Side-chain edits in a nanobody designed against RsfS

The target was ribosomal silencing factor RsfS, from the bacterial candidate phyla: MEEGERRRLRLFLDSIAEKKGERTVVLDLRELSTTVDYFVITEGSTDKQVEAIAVNIMERLDGPAPITEGLDSKRWVVLDYGDVMIHIFQPEVRRFYDLEGLWGETELEVDGGTSS

Starting nanobody (VHH), numbered sequentially along the chain: QVQLQESGGGLVQAGGSLRLSCTTSGFDPITYILSWFRQAPGEEREFVGAIFWASGRTDYADSVKGRFTISRDNAKNTFYLQMNSLKTEDTAVYYCAAMRLGHPPPDRPENYAYWGQGTQVTVSS

Every structure and outcome here was predicted by computation, and none was measured.

1. P106->L changed a CDR3 proline that only grazed target Y97. For this edit, the model expected binding to rise. The leucine found no steady partner on the target, but binder I33, in CDR1, came to rest against target W76. The benefit may have been indirect, with the loop settling differently once free of proline's restricted backbone. This variant became the working design.

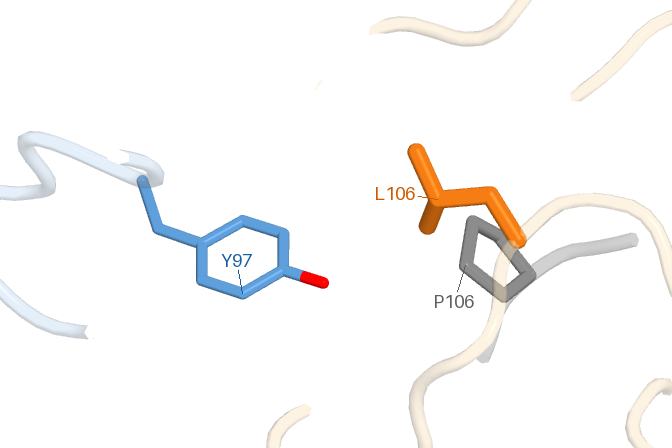
P106->L beside target Y97, with the old side chain in gray, the new one in orange and the target residue in blue. In every panel, a dashed line is a polar contact in that particular model; the discussion ignores those that don't recur across predictions.

2. I30->S + R57->I altered two loops. In CDR1, I30 had nestled against target L29, S33 and W103, while in CDR2, R57 had lain on target Y97 and hydrogen-bonded to the backbone of target F96. Predicted binding after the pair was sharply reduced. The model could not place the variant with confidence, so there were no new contacts to read. A small polar serine would plausibly cover the target's leucine and tryptophan poorly, but either edit could have contributed.

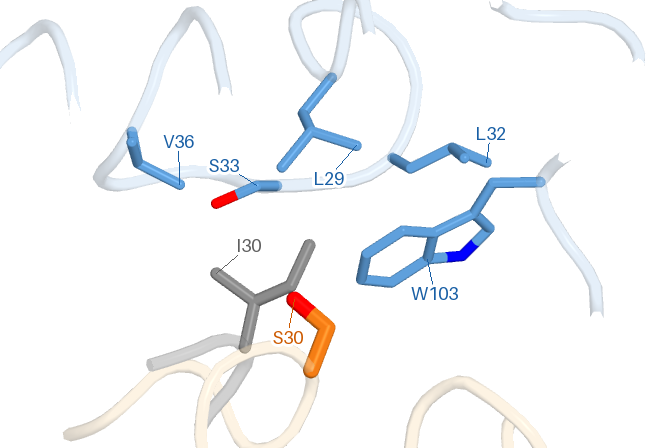
I30->S among target L29, L32, S33, V36 and W103.

3. Consider R57->V + P105->R. Binder R57 had contacted target Y97 and the F96 backbone, whereas P105, in CDR3, had no lasting partner. The pair left predicted binding about the same. V57 only brushed target Y97 and D98, and R105 made no steady contact. Binder D59 now met target F96, and binder P104 traded its contact with target W76 for a backbone hydrogen bond to target Y97. Gains and losses may have cancelled, and neither edit was kept from this variant.

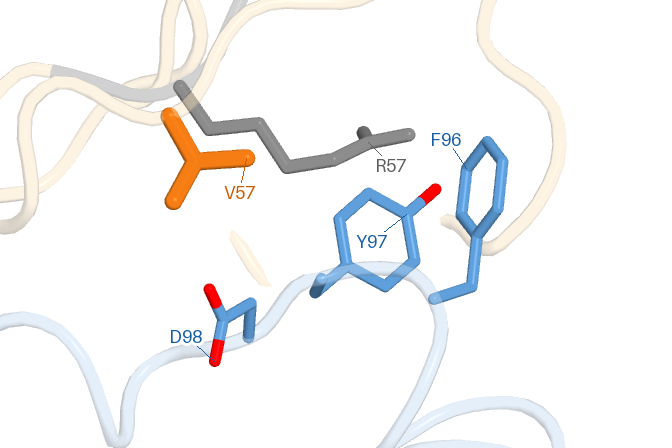
R57->V next to target F96, Y97 and D98.

4. P105->R alone replaced the same uncommitted proline. The model said this edit left the interface about as strong as before. R105 again found no steady partner, yet the changes at binder D59 and P104 recurred, which tied them to this edit. Position 105 seemed to influence how its surroundings sat without adding anything overall, and the working design kept its proline.

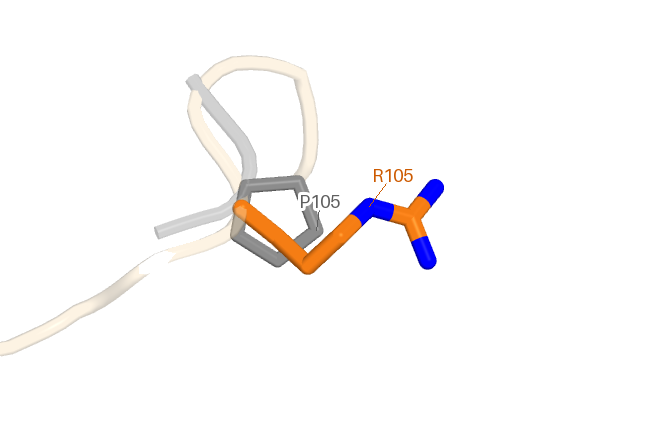
P105->R, with no target residue near enough to be drawn.

5. R100->K + L101->D changed neighbors in CDR3. R100 had leaned on target E69 and formed salt bridges with target E69 and D80, while L101 had sat among the rings of target F39, W76 and H87. Under these edits, predicted affinity went down steeply, and no reliable binding pose emerged. Burying a charged aspartate among those rings would probably be costly, and lysine, though still positive, lacks the broad tip that lets arginine span neighboring acids. The two effects could not be separated.

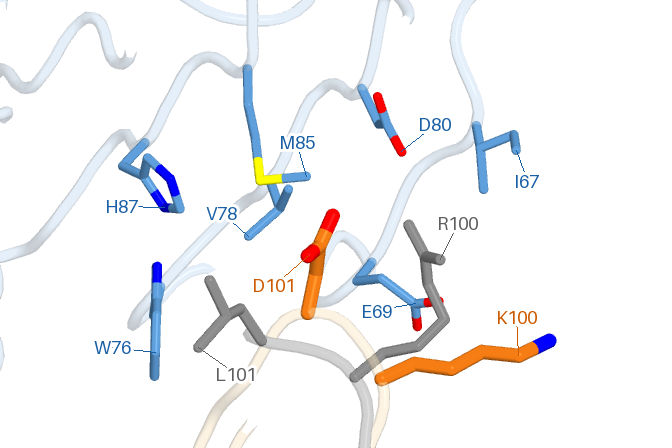
R100->K + L101->D laid onto the earlier design's pose, with target I67, E69, W76, V78, D80, M85 and H87.

6. D28->N + A54->F removed a charge from CDR1 and added bulk to CDR2. D28 had hydrogen-bonded to target S33 and T35 and rested on the latter. A54 had touched target F39 and W103, with a backbone hydrogen bond to W103. For this pair, the model expected binding to fall. N28 kept only the bond to T35. F54 retained the backbone bond and lay against target F39 and L99, while binder I30, F52 and S55 lost their respective contacts with target L29, W76 and L99. Poorer hydrogen bonding, crowding by the new ring, or both could have been responsible.

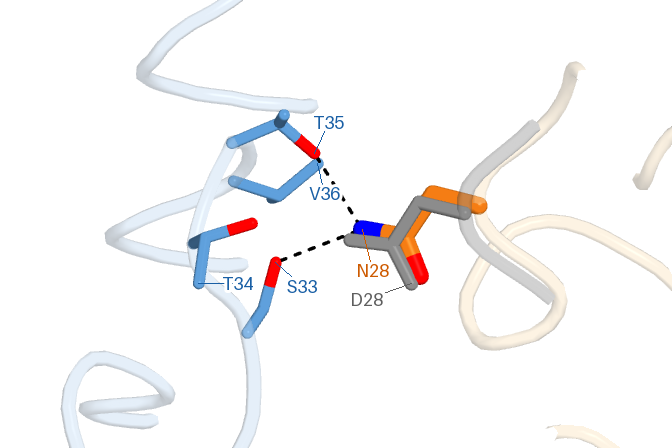
D28->N beside target S33, T34, T35 and V36.

7. T31->L + L101->S replaced a CDR1 threonine that had touched target M85 and the leucine lodged among target F39, W76 and H87. Computed binding after these edits was greatly reduced, and the variant had no trustworthy placement on the target. Serine was probably too small and polar for that aromatic patch, although the larger side chain at binder position 31 may also have interfered.

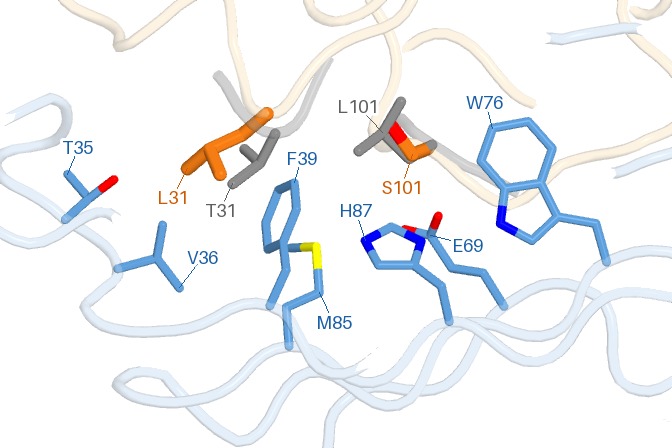
T31->L + L101->S with target T35, V36, F39, E69, W76, M85 and H87.

8. Take I30->L + L101->A, which kept both positions nonpolar. Binder I30 had contacted target L29, S33 and W103, and binder L101 had met target F39, W76 and H87. The pair badly hurt predicted binding, leaving no dependable pose. Nonpolar character alone was apparently not enough: alanine fills much less space than leucine, and leucine branches at a different point from isoleucine. Which change mattered more remained open.

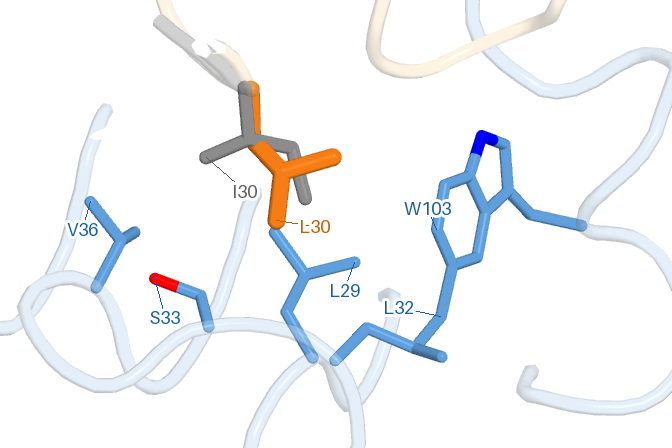
I30->L laid onto the earlier design's pose, with target L29, L32, S33, V36 and W103.

9. A54->F + S55->F put adjacent rings into CDR2. A54 had sat against target F39 and W103, and S55 against target L99. The model said the pair greatly weakened the interface. F54 reached target L27, F39 and W103 but lost the backbone hydrogen bond to W103, and F55 spread over target W76, F89, Y97 and L99. Binder D28 gained contacts with target S33 and the T34 backbone, but binder I30, I33 and R57 let go of target L29, W76 and the F96 backbone, respectively. The rings probably made their own contacts at the price of displacing the rest of the nanobody.

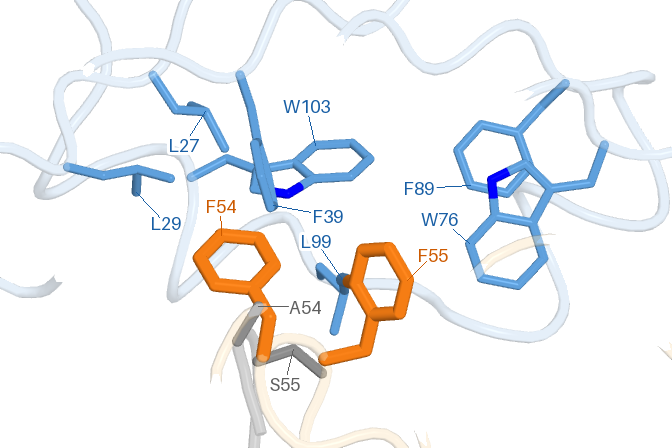
A54->F + S55->F among target L27, L29, F39, W76, F89, L99 and W103.

10. R57->M + R100->L exchanged two binder arginines for nonpolar residues. R57 had engaged target Y97 and the F96 backbone, and R100 had paired with target E69 and D80. Under these edits, expected affinity dropped a long way, and the model settled on no convincing complex. Since R57 had been replaced without net loss in variant 3, suspicion fell more on L100, which cannot form salt bridges, though this variant did not isolate it.

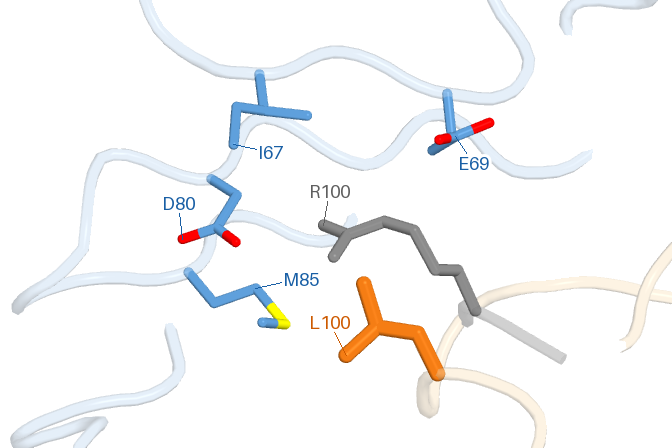
R100->L near target I67, E69, D80 and M85.

11. G102->R gave a long, charged side chain to a CDR3 position that had lightly touched target E69, G70, W76 and V78. For this edit, the model expected binding to fall. R102 lay against target E69 and formed a salt bridge with it, and binder L101 reached target L99. However, binder R100 no longer rested on E69, and binder I33 left target W76. The new salt bridge apparently did not repay the disturbance of fitting arginine where glycine had been.

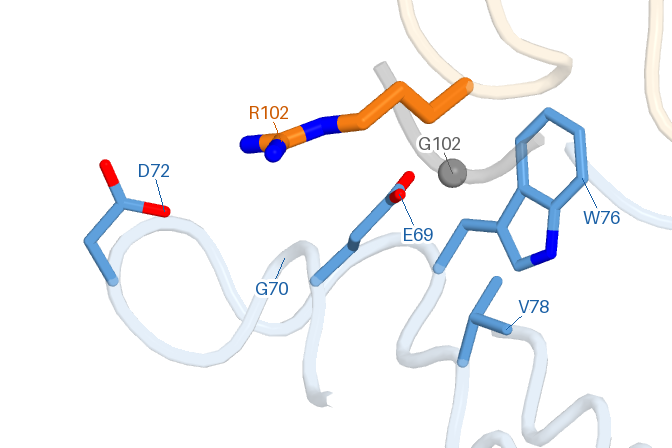
G102->R with target E69, G70, D72, W76 and V78.

12. D28->T replaced the aspartate that had hydrogen-bonded to S33 and T35 in a target loop. Predicted binding after this edit was reduced. T28 kept only the bond to T35, as asparagine had. Binder I33 and L106 picked up target Y97 and F96, respectively, while binder F52 lost target W76 and binder R57 lost target Y97. With no second edit involved, this suggested that a carboxylate suited the hydroxyl-rich loop better than a neutral polar group did.

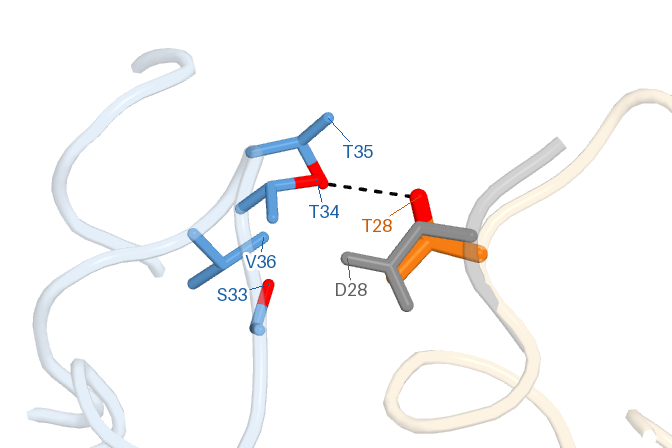
D28->T beside target S33, T34, T35 and V36.

13. Now consider F52->W + R57->Y, both in CDR2. F52 had lain against target W76 and Y97, and R57 had contacted target Y97 and the F96 backbone. The edits severely hurt modelled binding, and no pose was certain enough to interpret. This part of the target was rich in aromatic residues, but it may have lacked room for a larger ring at binder position 52 together with a new one at 57.

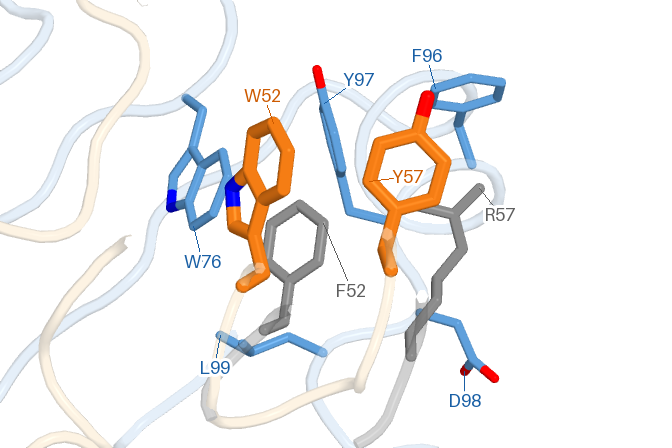
F52->W + R57->Y facing target W76, F96, Y97, D98 and L99.

14. A54->F + S55->M enlarged the alanine that had touched target F39 and W103 and the serine that had touched target L99. The model said this left the interface much weaker. F54 met target L29, L32 and F39 but lost W103, including the backbone bond, and M55 lay on target L99 and L102. As in variant 9, binder D28 gained a bond to the target T34 backbone, while binder I30 and I33 lost target L29 and W76. Crowding again seemed likely, even with a flexible methionine at 55.

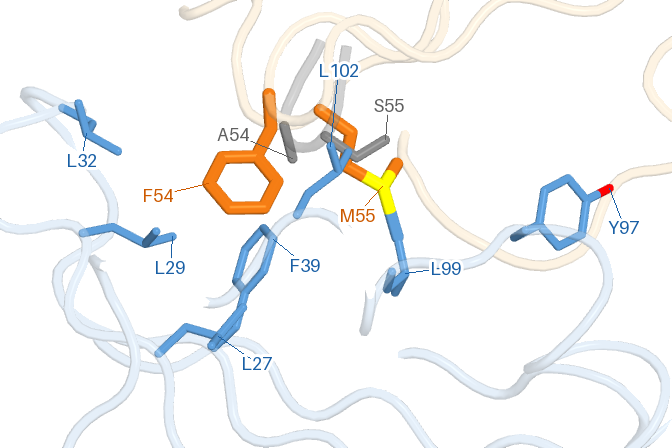
A54->F + S55->M among target L27, L29, L32, F39, Y97, L99 and L102.

15. R100->Q put a neutral amide in place of the arginine that had bridged target E69 and D80. Under this edit, predicted affinity went down. Q100 scarcely reached E69 and the salt bridges were gone, although binder R57 gained a contact with target D98. This single edit supported the idea that these acidic strand residues favored a long, positively charged partner.

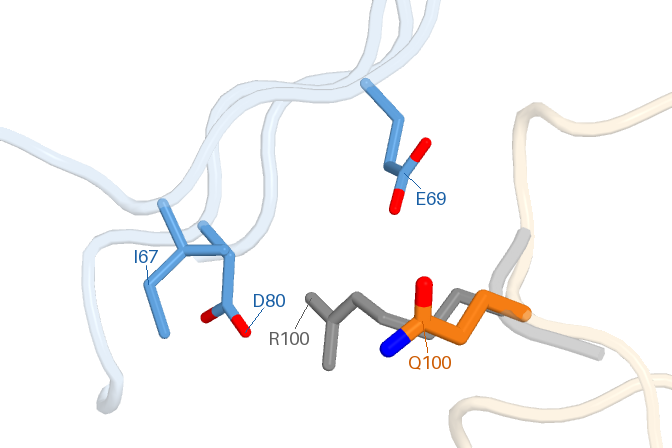
R100->Q near target I67, E69 and D80.

16. F52->T + R57->V placed two short, branched side chains in CDR2. F52 had rested on target W76 and Y97, and R57 on target Y97, with its hydrogen bond to the F96 backbone. For this pair, the model expected binding to rise substantially. T52 only skimmed target Y97 and L99, and V57 only skimmed target F96, Y97 and D98. The gains lay elsewhere: binder I33 met target Y97, binder S55 hydrogen-bonded to that residue's backbone, and binder D59 met target F96. Removing bulk may have let these neighbors approach. R57->V had looked neutral in variants 3 and 4 taken together, which pointed to F52->T or to the combination. Both edits joined P106->L in the working design.

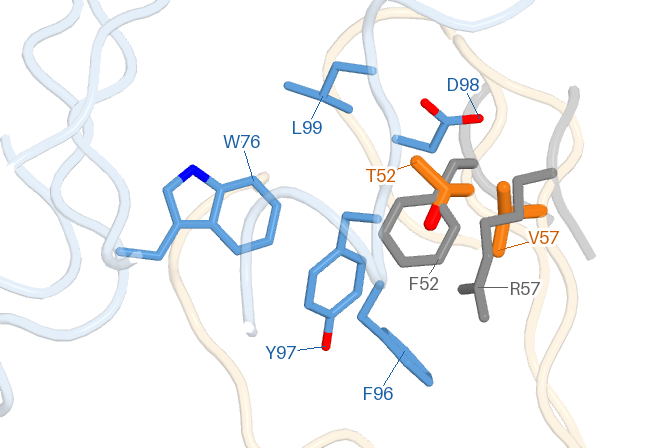
F52->T + R57->V facing target W76, F96, Y97, D98 and L99.

17. G102->Y added a ring at the glycine that had sat just within reach of target E69, G70, W76 and V78. Predicted binding after this edit was far below that of the new working design. Y102 pressed on target E69 and V78, and binder D28 and L101 gained contacts. But binder R100 lost both its packing and its salt bridge with E69, and binder I33 lost target W76. Like arginine before it, tyrosine seemed to intrude on space that R100 needed.

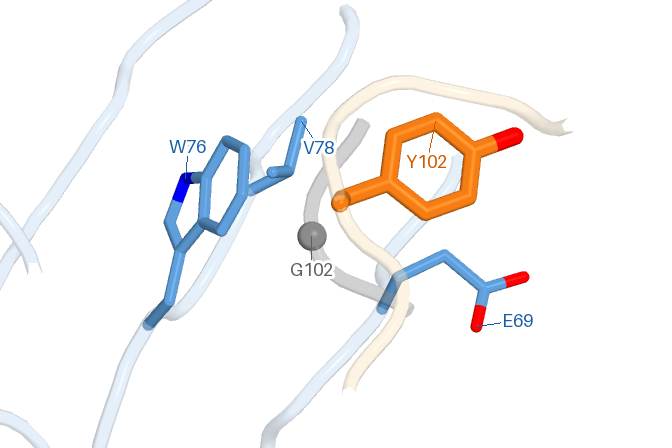
G102->Y with target E69, W76 and V78.

18. Take T31->I + V57->F. In the working design, T31 had sat against target V36 and M85, and V57 had lightly touched target F96, Y97 and D98. The pair greatly hurt predicted binding. I31 kept its partners and added target F39, F57 settled on target F96 and Y97, and binder D28 bonded to the target T34 backbone. These contacts did not explain the loss. The added bulk may have strained the fit, but neither edit was tested alone.

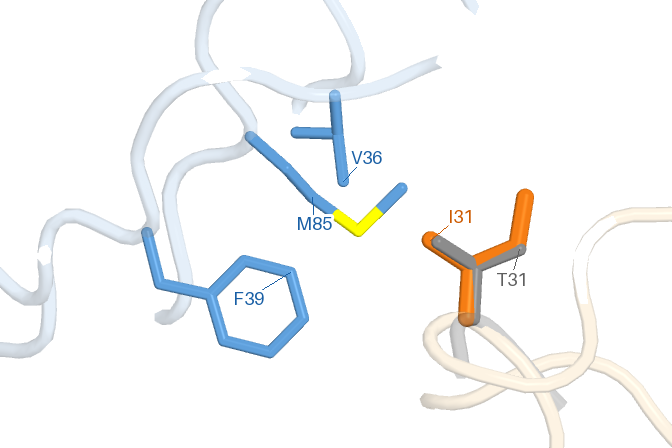
T31->I beside target V36, F39 and M85.

The best design overall was variant 16, which carried F52->T + R57->V + P106->L, had a confidently modelled interface and was predicted to bind far better than the start: QVQLQESGGGLVQAGGSLRLSCTTSGFDPITYILSWFRQAPGEEREFVGAITWASGVTDYADSVKGRFTISRDNAKNTFYLQMNSLKTEDTAVYYCAAMRLGHPPLDRPENYAYWGQGTQVTVSS

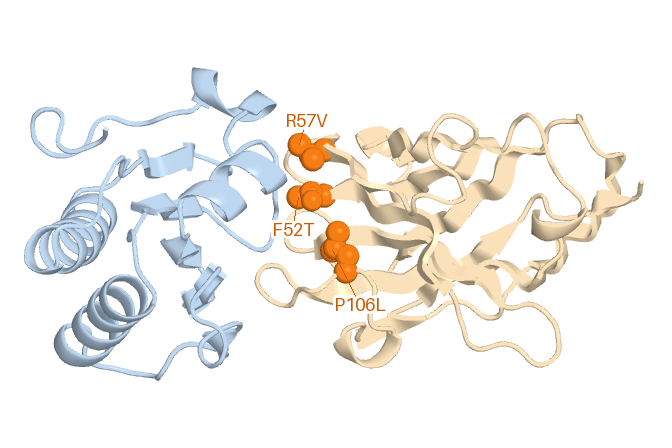
The whole final complex, with the target in pale blue, the binder in pale orange and the side chains from F52->T + R57->V + P106->L as orange spheres.

Taken together, the predictions favored a binder whose CDR3 matched both an acidic and an aromatic patch on RsfS. That meant arginine at binder position 100 for target E69 and D80, backed by a hydrogen bond from binder H103 to E69, and glycine at 102 to leave room. Leucine at 101 fitted among target F39, W76 and H87. Every variant that replaced it fared far worse, although each also carried a second edit. Leucine was preferred to proline at 106, and in the final design it lay against target Y97.

In CDR1, the predictions favored aspartate at 28 for target S33 and T35. Binder I30 covered target L29 and W103, binder T31 met target V36 and M85, and binder I33 lay against target W76 and Y97, though none of these three was tested alone. In CDR2, they favored compact side chains, T52, A54, S55 and V57, which appeared to allow a close approach to target F96, Y97, L99 and W103.

The changes to avoid, by these predictions, were removing the charge at binder position 28 or 100, shrinking L101 or making it polar, placing a large side chain at 102, and loading CDR2 with bulky rings. Larger residues often made new contacts while the design as a whole lost ground, so an edit was best judged by what it did to its neighbors as well as by what it touched.